# Reading an antibody interface with the toxin ParE3

The target is the toxin ParE3 from Caulobacter vibrioides: MGRVIRTRPVSGDLDRVFRDVCENNGVKVASAQLNRIESVFHRLSAFPRLGRDRSDLRPGLRTFSVKPWQVLYRLNGEDVVILRILDGRMNLAAQLGKKT

The starting binder is an antibody Fv with heavy (HC) and light (LC) chains: VH: EVQLVQSGAEVKKPGSSVKVSCKASGYTFILYYIHWVRQAPGQGLEWIGEILPLLGIAKYNQKFKDRATLTVDKSTSTAYMELSSLRSEDTAVYYCARSKMFSGDFEFRVWGQGTLVTVSS VL: DIQMTQSPSSVSASVGDRVTITCKASQSIDKYLAWYQQKPGKSPKLLIYKADNLQSGVPSRFSDSGSGTDFTLTISSLQPEDFATYFCQQTYISFLTFGGGTKVEIK

Folding the sequences together gives this model.
């Protein structure tokens, strides 16, 4: 079972998730959503291929749904590298093109 | 004023454990990571791990994962680092430091004063 | 993990000198590098973050150049309070790592 490695863009993505949920539903609900996302990270460390292969968008890219978000990740040996957490209701190709 | 205040210096024997405390004040404790870093005499800085009090989830440098335990007490706004099976090479100053939870900043903007742990071999 | 190689390990300099310190990452860290200053017996102090952003209250004589794998901290005109040890830190991935440090000593 490998590690879960977060990249810097994920910190910004999690901040947006927390703030959006917190503004609309309060801190307790926002914390619960972060726990859901963290449990997905743990599942992916145990089962790295569980997410959908999206090499059509980026080489080696995989995605896993935690509604309403998509966890974008890749594998590095036994480790799972979390790349982005994006809104699953929007076009992923467009959101990846806006990466910066 | 944002502060991290650590417990006092400790002298330990090989094979024992040490638990260092880090009391936070002046900010919302649960919304910031607490990191632990050590510095052996004349050596550089070595990251031990982090804990997010909001979720109670700790992550560790692989070197320390079998001996280090990071915990928090939300009611006292205090973080703890416990290191077991101490050896002479664990003699170091141990720091706690704070980083923002999610603003994209992992930089350590606030540090505790450090706690000297001496392991006599 | 991302290894950070810092050089030199020490430098002897006089007040007014230009001092440069290099930091090399084992893989690209984009711009996600921080620099810290540490005086004897004190905790480290953040100087620079995200490669070229000066922390509030830090004098403009401190600067960084670089991106990707190679970074350079420059002190344009060394002052008496700048004699300290300097550390770089990658902040790109959540498993954080530091350079070995550079001690700037009075000549």
């Amino acid at each position: 079972m490998g590690r879960v490695i977060r990249t810097r863009p994920v910190s910004g993505d999690l901040d947006r998730v927390f703030r959006d949920v917190c503004e609309n539903n309060g801190v307790k609900v926002a914390s619960a959503q972060l726990n859901r996302i963290e449990s997905v990270f743990h599942r992916l460390s145990a089962f790295p291929r569980l997410g959908r292969d999206r090499s059509d968008l980026r080489p080696g890219l995989r995605t896993f749904s935690v509604k309403p978000w998509q966890v974008l990740y890749r594998l590095n040996g036994e480790d799972v590298v979390i790349l982005r957490i994006l809104d699953g209701r929007m076009n992923l190709a467009a959101q990846l093109g806006k990466k910066t | 004023e944002v502060q991290l205040v650590q417990s006092g210096a400790e002298v330990k024997k090989p094979g024992s454990s040490v638990k260092v405390s880090c009391k936070a004040s002046g900010y919302t404790f649960i919304l910031y990571y607490i990191h632990w870093v050590r510095q052996a005499p004349g050596q550089g800085l070595e990251w031990i791990g982090e804990i997010l009090p909001l979720l109670g989830i700790a992550k560790y440098n692989q070197k320390f994962k079998d001996r280090a335990t990071l915990t928090v007490d939300k009611s006292t706004s205090t973080a703890y680092m416990e290191l077991s099976s101490l050896r002479s090479e664990d003699t170091a100053v141990y720091y706690c430091a704070r980083s923002k939870m999610f603003s994209g900043d992992f930089e350590f903007r606030v540090w505790g004063q450090g706690t000297l742990v001496t392991v006599s071999s | 993990d991302i290894q950070m190689t810092q050089s030199p390990s020490s430098v002897s300099a006089s007040v007014g000198d230009r001092v440069t310190i290099t930091c090399k990452a084992s893989q690209s860290i984009d711009k996600y590098l921080a620099w810290y200053q540490q005086k004897p017996g004190k905790s480290p102090k953040l100087l620079i973050y995200k490669a070229d952003n000066l922390q509030s209250g830090v004098p403009s004589r401190f600067s960084d150049s670089g991106s990707g794998t190679d970074f350079t901290l420059t002190i344009s005109s060394l002052q008496p309070e700048d004699f300290a040890t300097y550390f770089c830190q990658q902040t790109y991935i959540s498993f954080l790592t530091f350079g070995g440090g550079t001690k700037v000593e009075i000549k």

The site on ParE3 begins with a strand, R3 to R6, and runs through the loop residue T7 into a helical stretch carrying R8, P9, S11, L14, D15 and F18. More helical surface comes from S31, L34, N35 and E38. The target thus offers both an arginine-rich segment and a set of hydrophobic side chains.

Binder residues always carry HC or LC, and numbering is sequential along each chain rather than by an antibody scheme. All structures and binding outcomes here are computed, not measured. Each round tests one swap against the current lead, the best design so far.

## The light chain loops and HC CDR2

Round 1. What happens with LC N53->S, at a CDR2 position that makes no consistent contact with the target?

Prediction: Binding is essentially unchanged in silico, and the starting design remains the current lead. Serine does not engage the target either, so exchanging these small polar residues probably matters little.

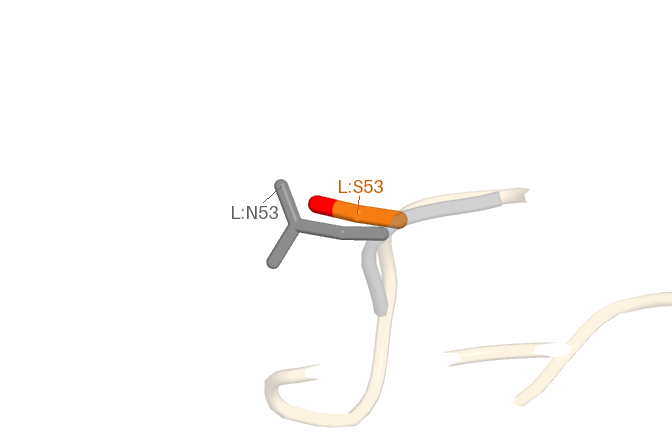
LC N53->S, with the old side chain in gray and the new in orange; target residues, blue in close-ups, are too distant to appear here. Throughout, dashed lines are the polar contacts of just the one model drawn; the discussion ignores those that don't recur across predictions.

Round 2. LC Y92, in CDR3, rests against target T7 and shares a backbone-to-backbone hydrogen bond with target R8. How does LC Y92->E fare?

Prediction: The variant underperforms badly in silico and is set aside. No reliable bound structure emerges, so its contacts are unknown. Glutamate might seem a natural partner for a nearby arginine, but tyrosine's broad ring may be what holds the backbones together.

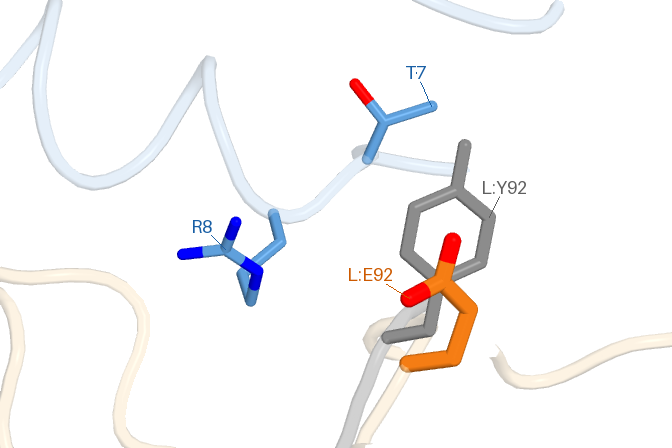
LC Y92->E beside target T7 and R8.

Round 3. HC L55, in CDR2, lies against target L34. What does HC L55->N do?

Prediction: Predicted binding is much weaker, and the current lead stands. The complex is too uncertain to interpret. Asparagine is close to leucine in size but polar, so the likely cost is a lost hydrophobic contact.

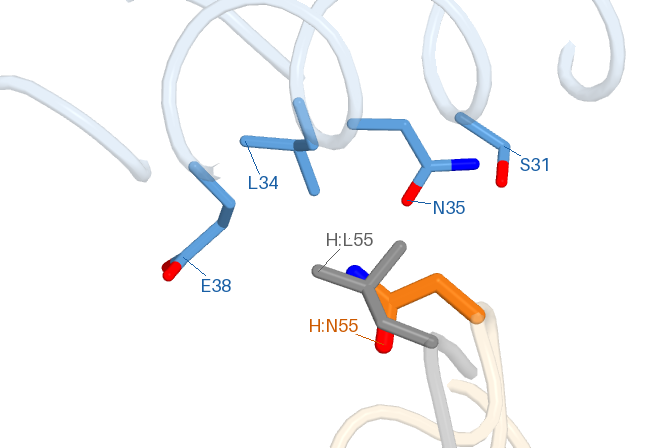
HC L55->N with target S31, L34, N35 and E38.

Round 4. LC T91 hydrogen-bonds to target R8 through both backbone and side chain. What comes of LC T91->E?

Prediction: It ranks about level with the current lead and is not kept. Glutamate retains the backbone bond and forms a salt bridge with target R8, while HC Y33 loses its hydrogen bond to target R6. Trading one polar interaction for another may bring little net gain.

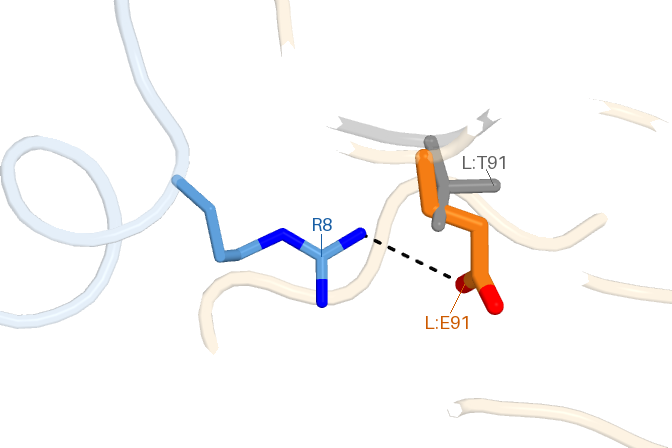
LC T91->E next to target R8.

Round 5. LC F95 lies across R3 and I5 of the target strand. How does the design respond to LC F95->P?

Prediction: It ranks far worse, so phenylalanine stays. The model cannot place this variant with confidence. Proline removes the aromatic surface and restricts the backbone, and either change could unsettle the loop's fit to the strand.

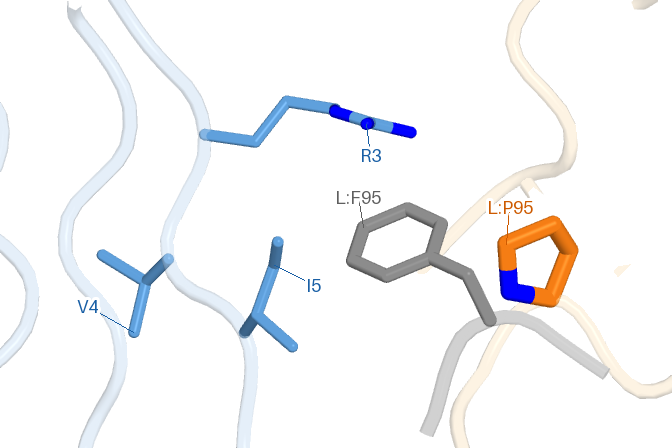
LC F95->P alongside target R3, V4 and I5.

## The CDR3 loops, from target R6 to D15

Round 6. HC S103 only grazes target D15. What is the effect of HC S103->V?

Prediction: Predicted binding is about unchanged, and the current lead is retained. Valine makes fuller contact with target D15, and HC D105 gains a salt bridge to target R6. However, the backbones of HC G104 and LC T91 lose their hydrogen bonds to target R8, so gains and losses may cancel.

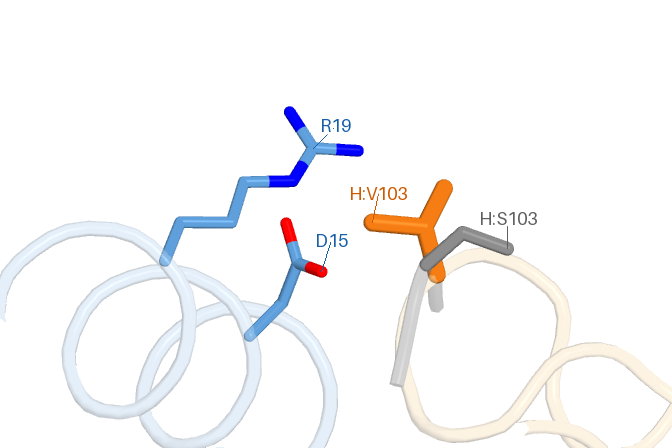
HC S103->V with target D15 and R19.

Round 7. LC S94 sits against target R6, pairs with it backbone to backbone, and makes a further hydrogen bond to its main chain. Where does LC S94->D rank?

Prediction: It outperforms in silico and becomes the current lead. Aspartate preserves those interactions and adds a salt bridge to target R6. Nearby, HC K59 gives up its salt bridge with target E38 and hydrogen-bonds to the backbone of target V4. The benefit plausibly comes from a short side chain that adds a complementary charge without disturbing the backbone pairing.

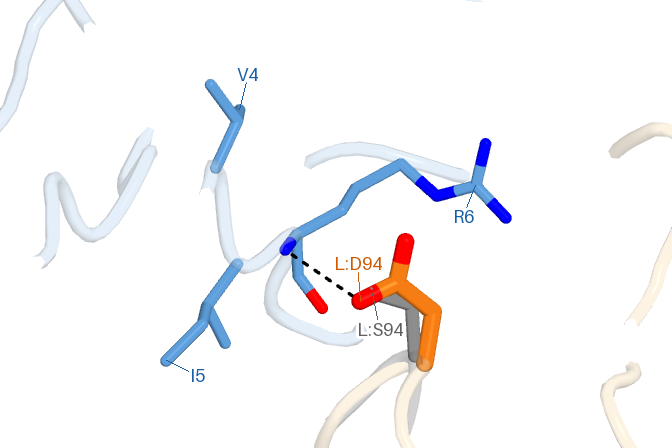
LC S94->D beside target V4, I5 and R6.

Round 8. In the current lead, HC D105 forms a salt bridge with target R8. What follows from HC D105->W?

Prediction: The swap is expected to help slightly, and it is carried forward. The salt bridge goes, and tryptophan spreads over target R6, V10, S11 and L14. Covering this partly hydrophobic surface may just outweigh the lost charge pair. LC K50 also no longer sits close to target R8, which could ease repulsion.

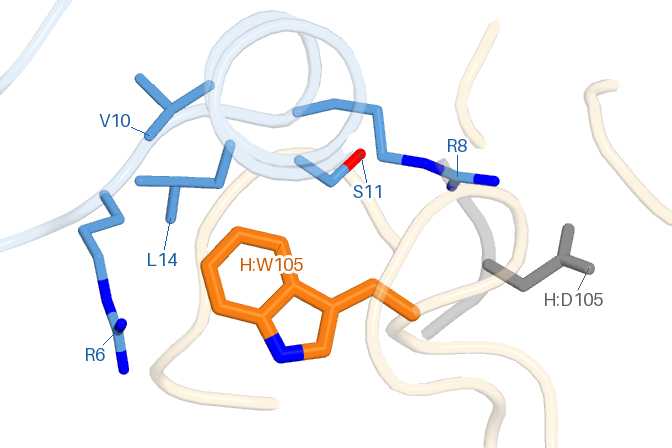
HC D105->W among target R6, R8, V10, S11 and L14.

Round 9. HC G104 now has only glancing contact with target R8. How does HC G104->E compare?

Prediction: Predicted binding is stronger, and this variant takes over as the current lead. Glutamate merely brushes target R8, P9 and S11. Elsewhere, HC F102 reaches target L34, while HC W105 loses contact with target R6 and V10. A negative charge near target R8 may be favorable, but no salt bridge appears, and the contacts do not clearly explain the gain.

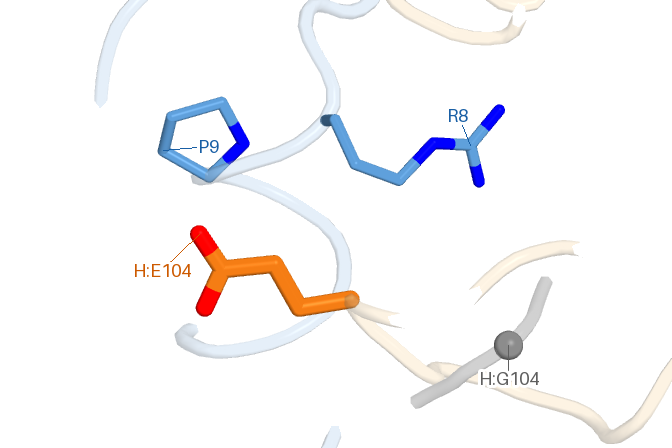
HC G104->E near target R8 and P9, with the old binder superimposed on the new pose.

Round 10. LC D94 holds target R6 through packing, hydrogen bonds and a salt bridge. What does LC D94->M change?

Prediction: The design ranks slightly worse, so aspartate stays. Methionine keeps the packing and backbone pairing but loses the salt bridge and the additional bond to the main chain of target R6. HC K59 regains its salt bridge with target E38, perhaps softening the loss. As in round 7, the charge pair seems a useful addition to the backbone contact.

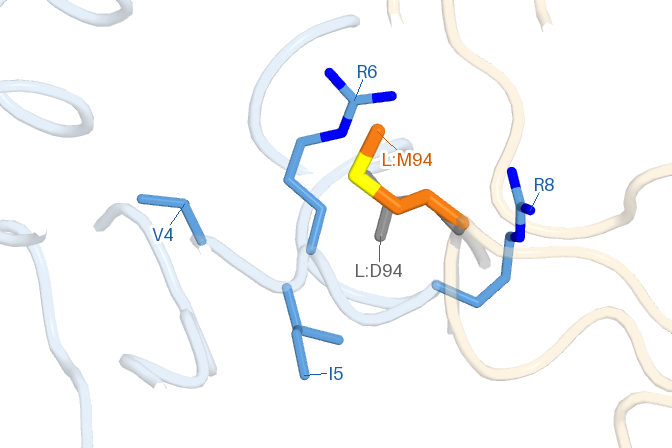
LC D94->M with target V4, I5, R6 and R8.

Round 11. HC K100 belongs to CDR3 but has no lasting contact with the target. What about HC K100->H?

Prediction: Predicted binding is reduced, and the swap is dropped. Histidine does not engage the target either, yet HC M101 loses contact with target F18, and HC Q62 with target R3. Direct contacts at the swapped position offer no explanation; lysine may help support the loop's shape.

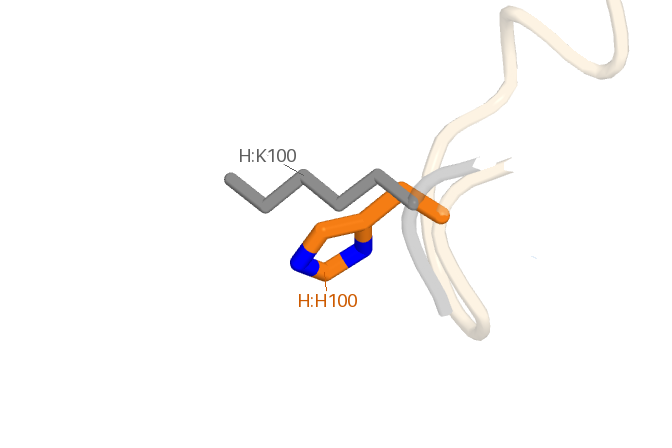
HC K100->H, with no target residue near enough to show.

## Along the target strand and T7

Round 12. HC K59, in CDR2, hydrogen-bonds to the backbone of target V4 and sits near the like charge of target R6. How does HC K59->I turn out?

Prediction: This swap is expected to hurt, and the current lead keeps its lysine. Isoleucine only skims target R6, and its side chain cannot hydrogen-bond. The bond from HC Y33 to target R6 and the contact of HC Q62 with target R3 also disappear. Those losses apparently outweigh any relief from repulsion.

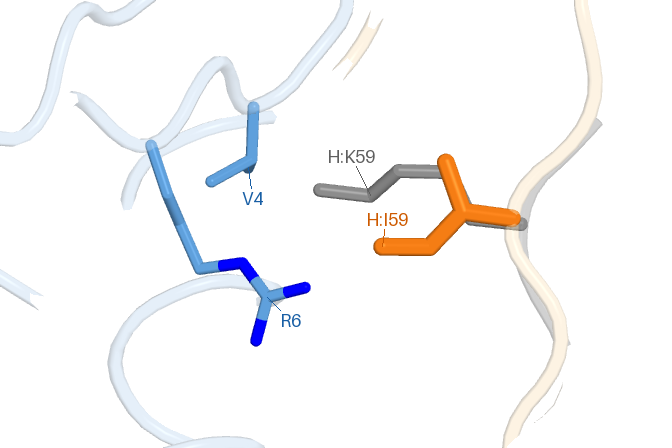
HC K59->I beside target V4 and R6.

Round 13. LC F95 still covers target R3 and I5. What does LC F95->P do in the current lead?

Prediction: It underperforms by a wide margin in silico and is discarded. Proline makes no stable contact, and the binder shifts on the target: HC E50 moves from target R6 to R8, and HC Y33 from target R6 to D15. This suggests that phenylalanine helps set the position of the whole Fv.

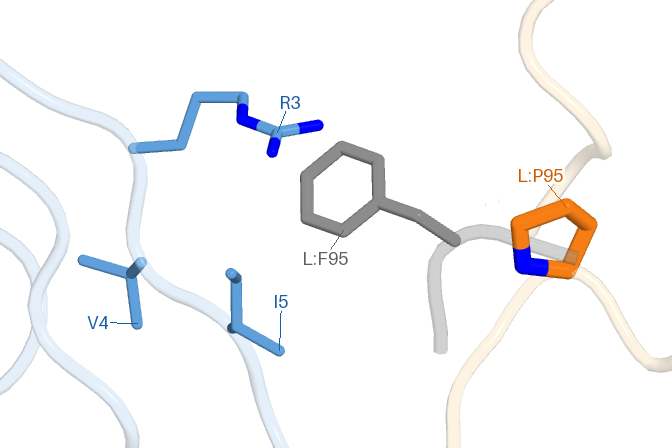
LC F95->P in the current lead, with target R3, V4 and I5.

Round 14. LC Y92 still leans on target T7 and pairs with the backbone of target R8. How does the current lead respond to LC Y92->E?

Prediction: Predicted binding is far weaker, and tyrosine is retained. Glutamate makes only faint contact with target R6, T7 and R8, and the backbone pairing is gone. Target R8 also loses its packing with HC F106 and its hydrogen bond to the LC T91 backbone. The ring therefore seems to brace the surrounding contacts as well as making its own.

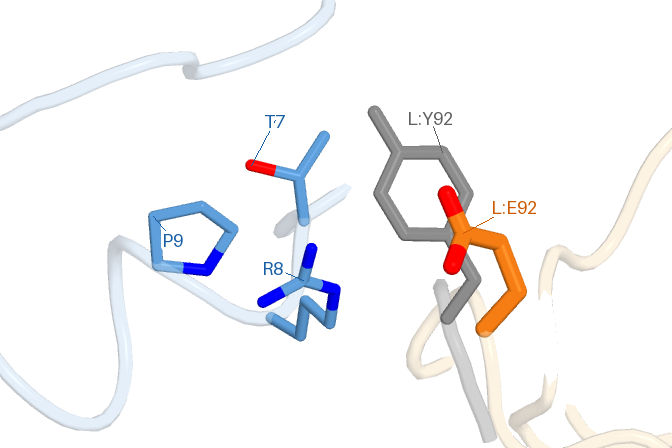
LC Y92->E in the current lead, with target T7, R8 and P9.

## The whole interface

The best design in the series combines LC S94->D, HC D105->W and HC G104->E. It ranks far better than the start in silico, and its interface is modelled with confidence.

Its sequence is: VH: EVQLVQSGAEVKKPGSSVKVSCKASGYTFILYYIHWVRQAPGQGLEWIGEILPLLGIAKYNQKFKDRATLTVDKSTSTAYMELSSLRSEDTAVYYCARSKMFSEWFEFRVWGQGTLVTVSS VL: DIQMTQSPSSVSASVGDRVTITCKASQSIDKYLAWYQQKPGKSPKLLIYKADNLQSGVPSRFSDSGSGTDFTLTISSLQPEDFATYFCQQTYIDFLTFGGGTKVEIK

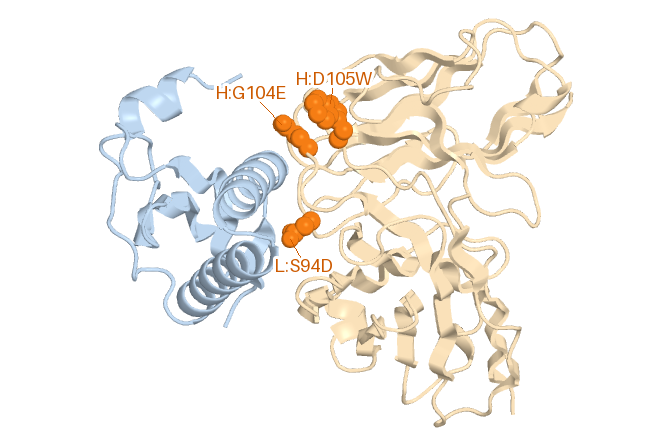
The final complex, with the target in pale blue, the binder in pale orange and the side chains that differ from the start as orange spheres.

So what does ParE3 want from a binder? Along the target strand and T7, the predictions favor a closely fitted LC CDR3: aromatic rings at LC 92 and LC 95, and a short acid at LC 94 that meets target R6 with both backbone and charge. In the model, HC Y33 and HC E50 also hold target R6, LC I93 covers target I5, and LC D1 pairs with target R3, though none of these was swapped.

On the helices, the predictions favor hydrophobic side chains: leucine at HC 55 against target L34 and, by a small margin, tryptophan at HC 105. The untested HC L54, HC M101 and HC F102 gather around target F18. Glutamate at HC 104 and lysine at HC 100 are also preferred, for less evident reasons.

The predictions argue against proline at LC 95, polar asparagine at HC 55, and trading the hydrogen-bonding lysine at HC 59 for isoleucine. Nor do they reward every acid placed near the target's arginines. Added negative charge is expected to help at LC 94 and HC 104, make little difference at LC 91, and hurt badly where it replaces the ring at LC 92.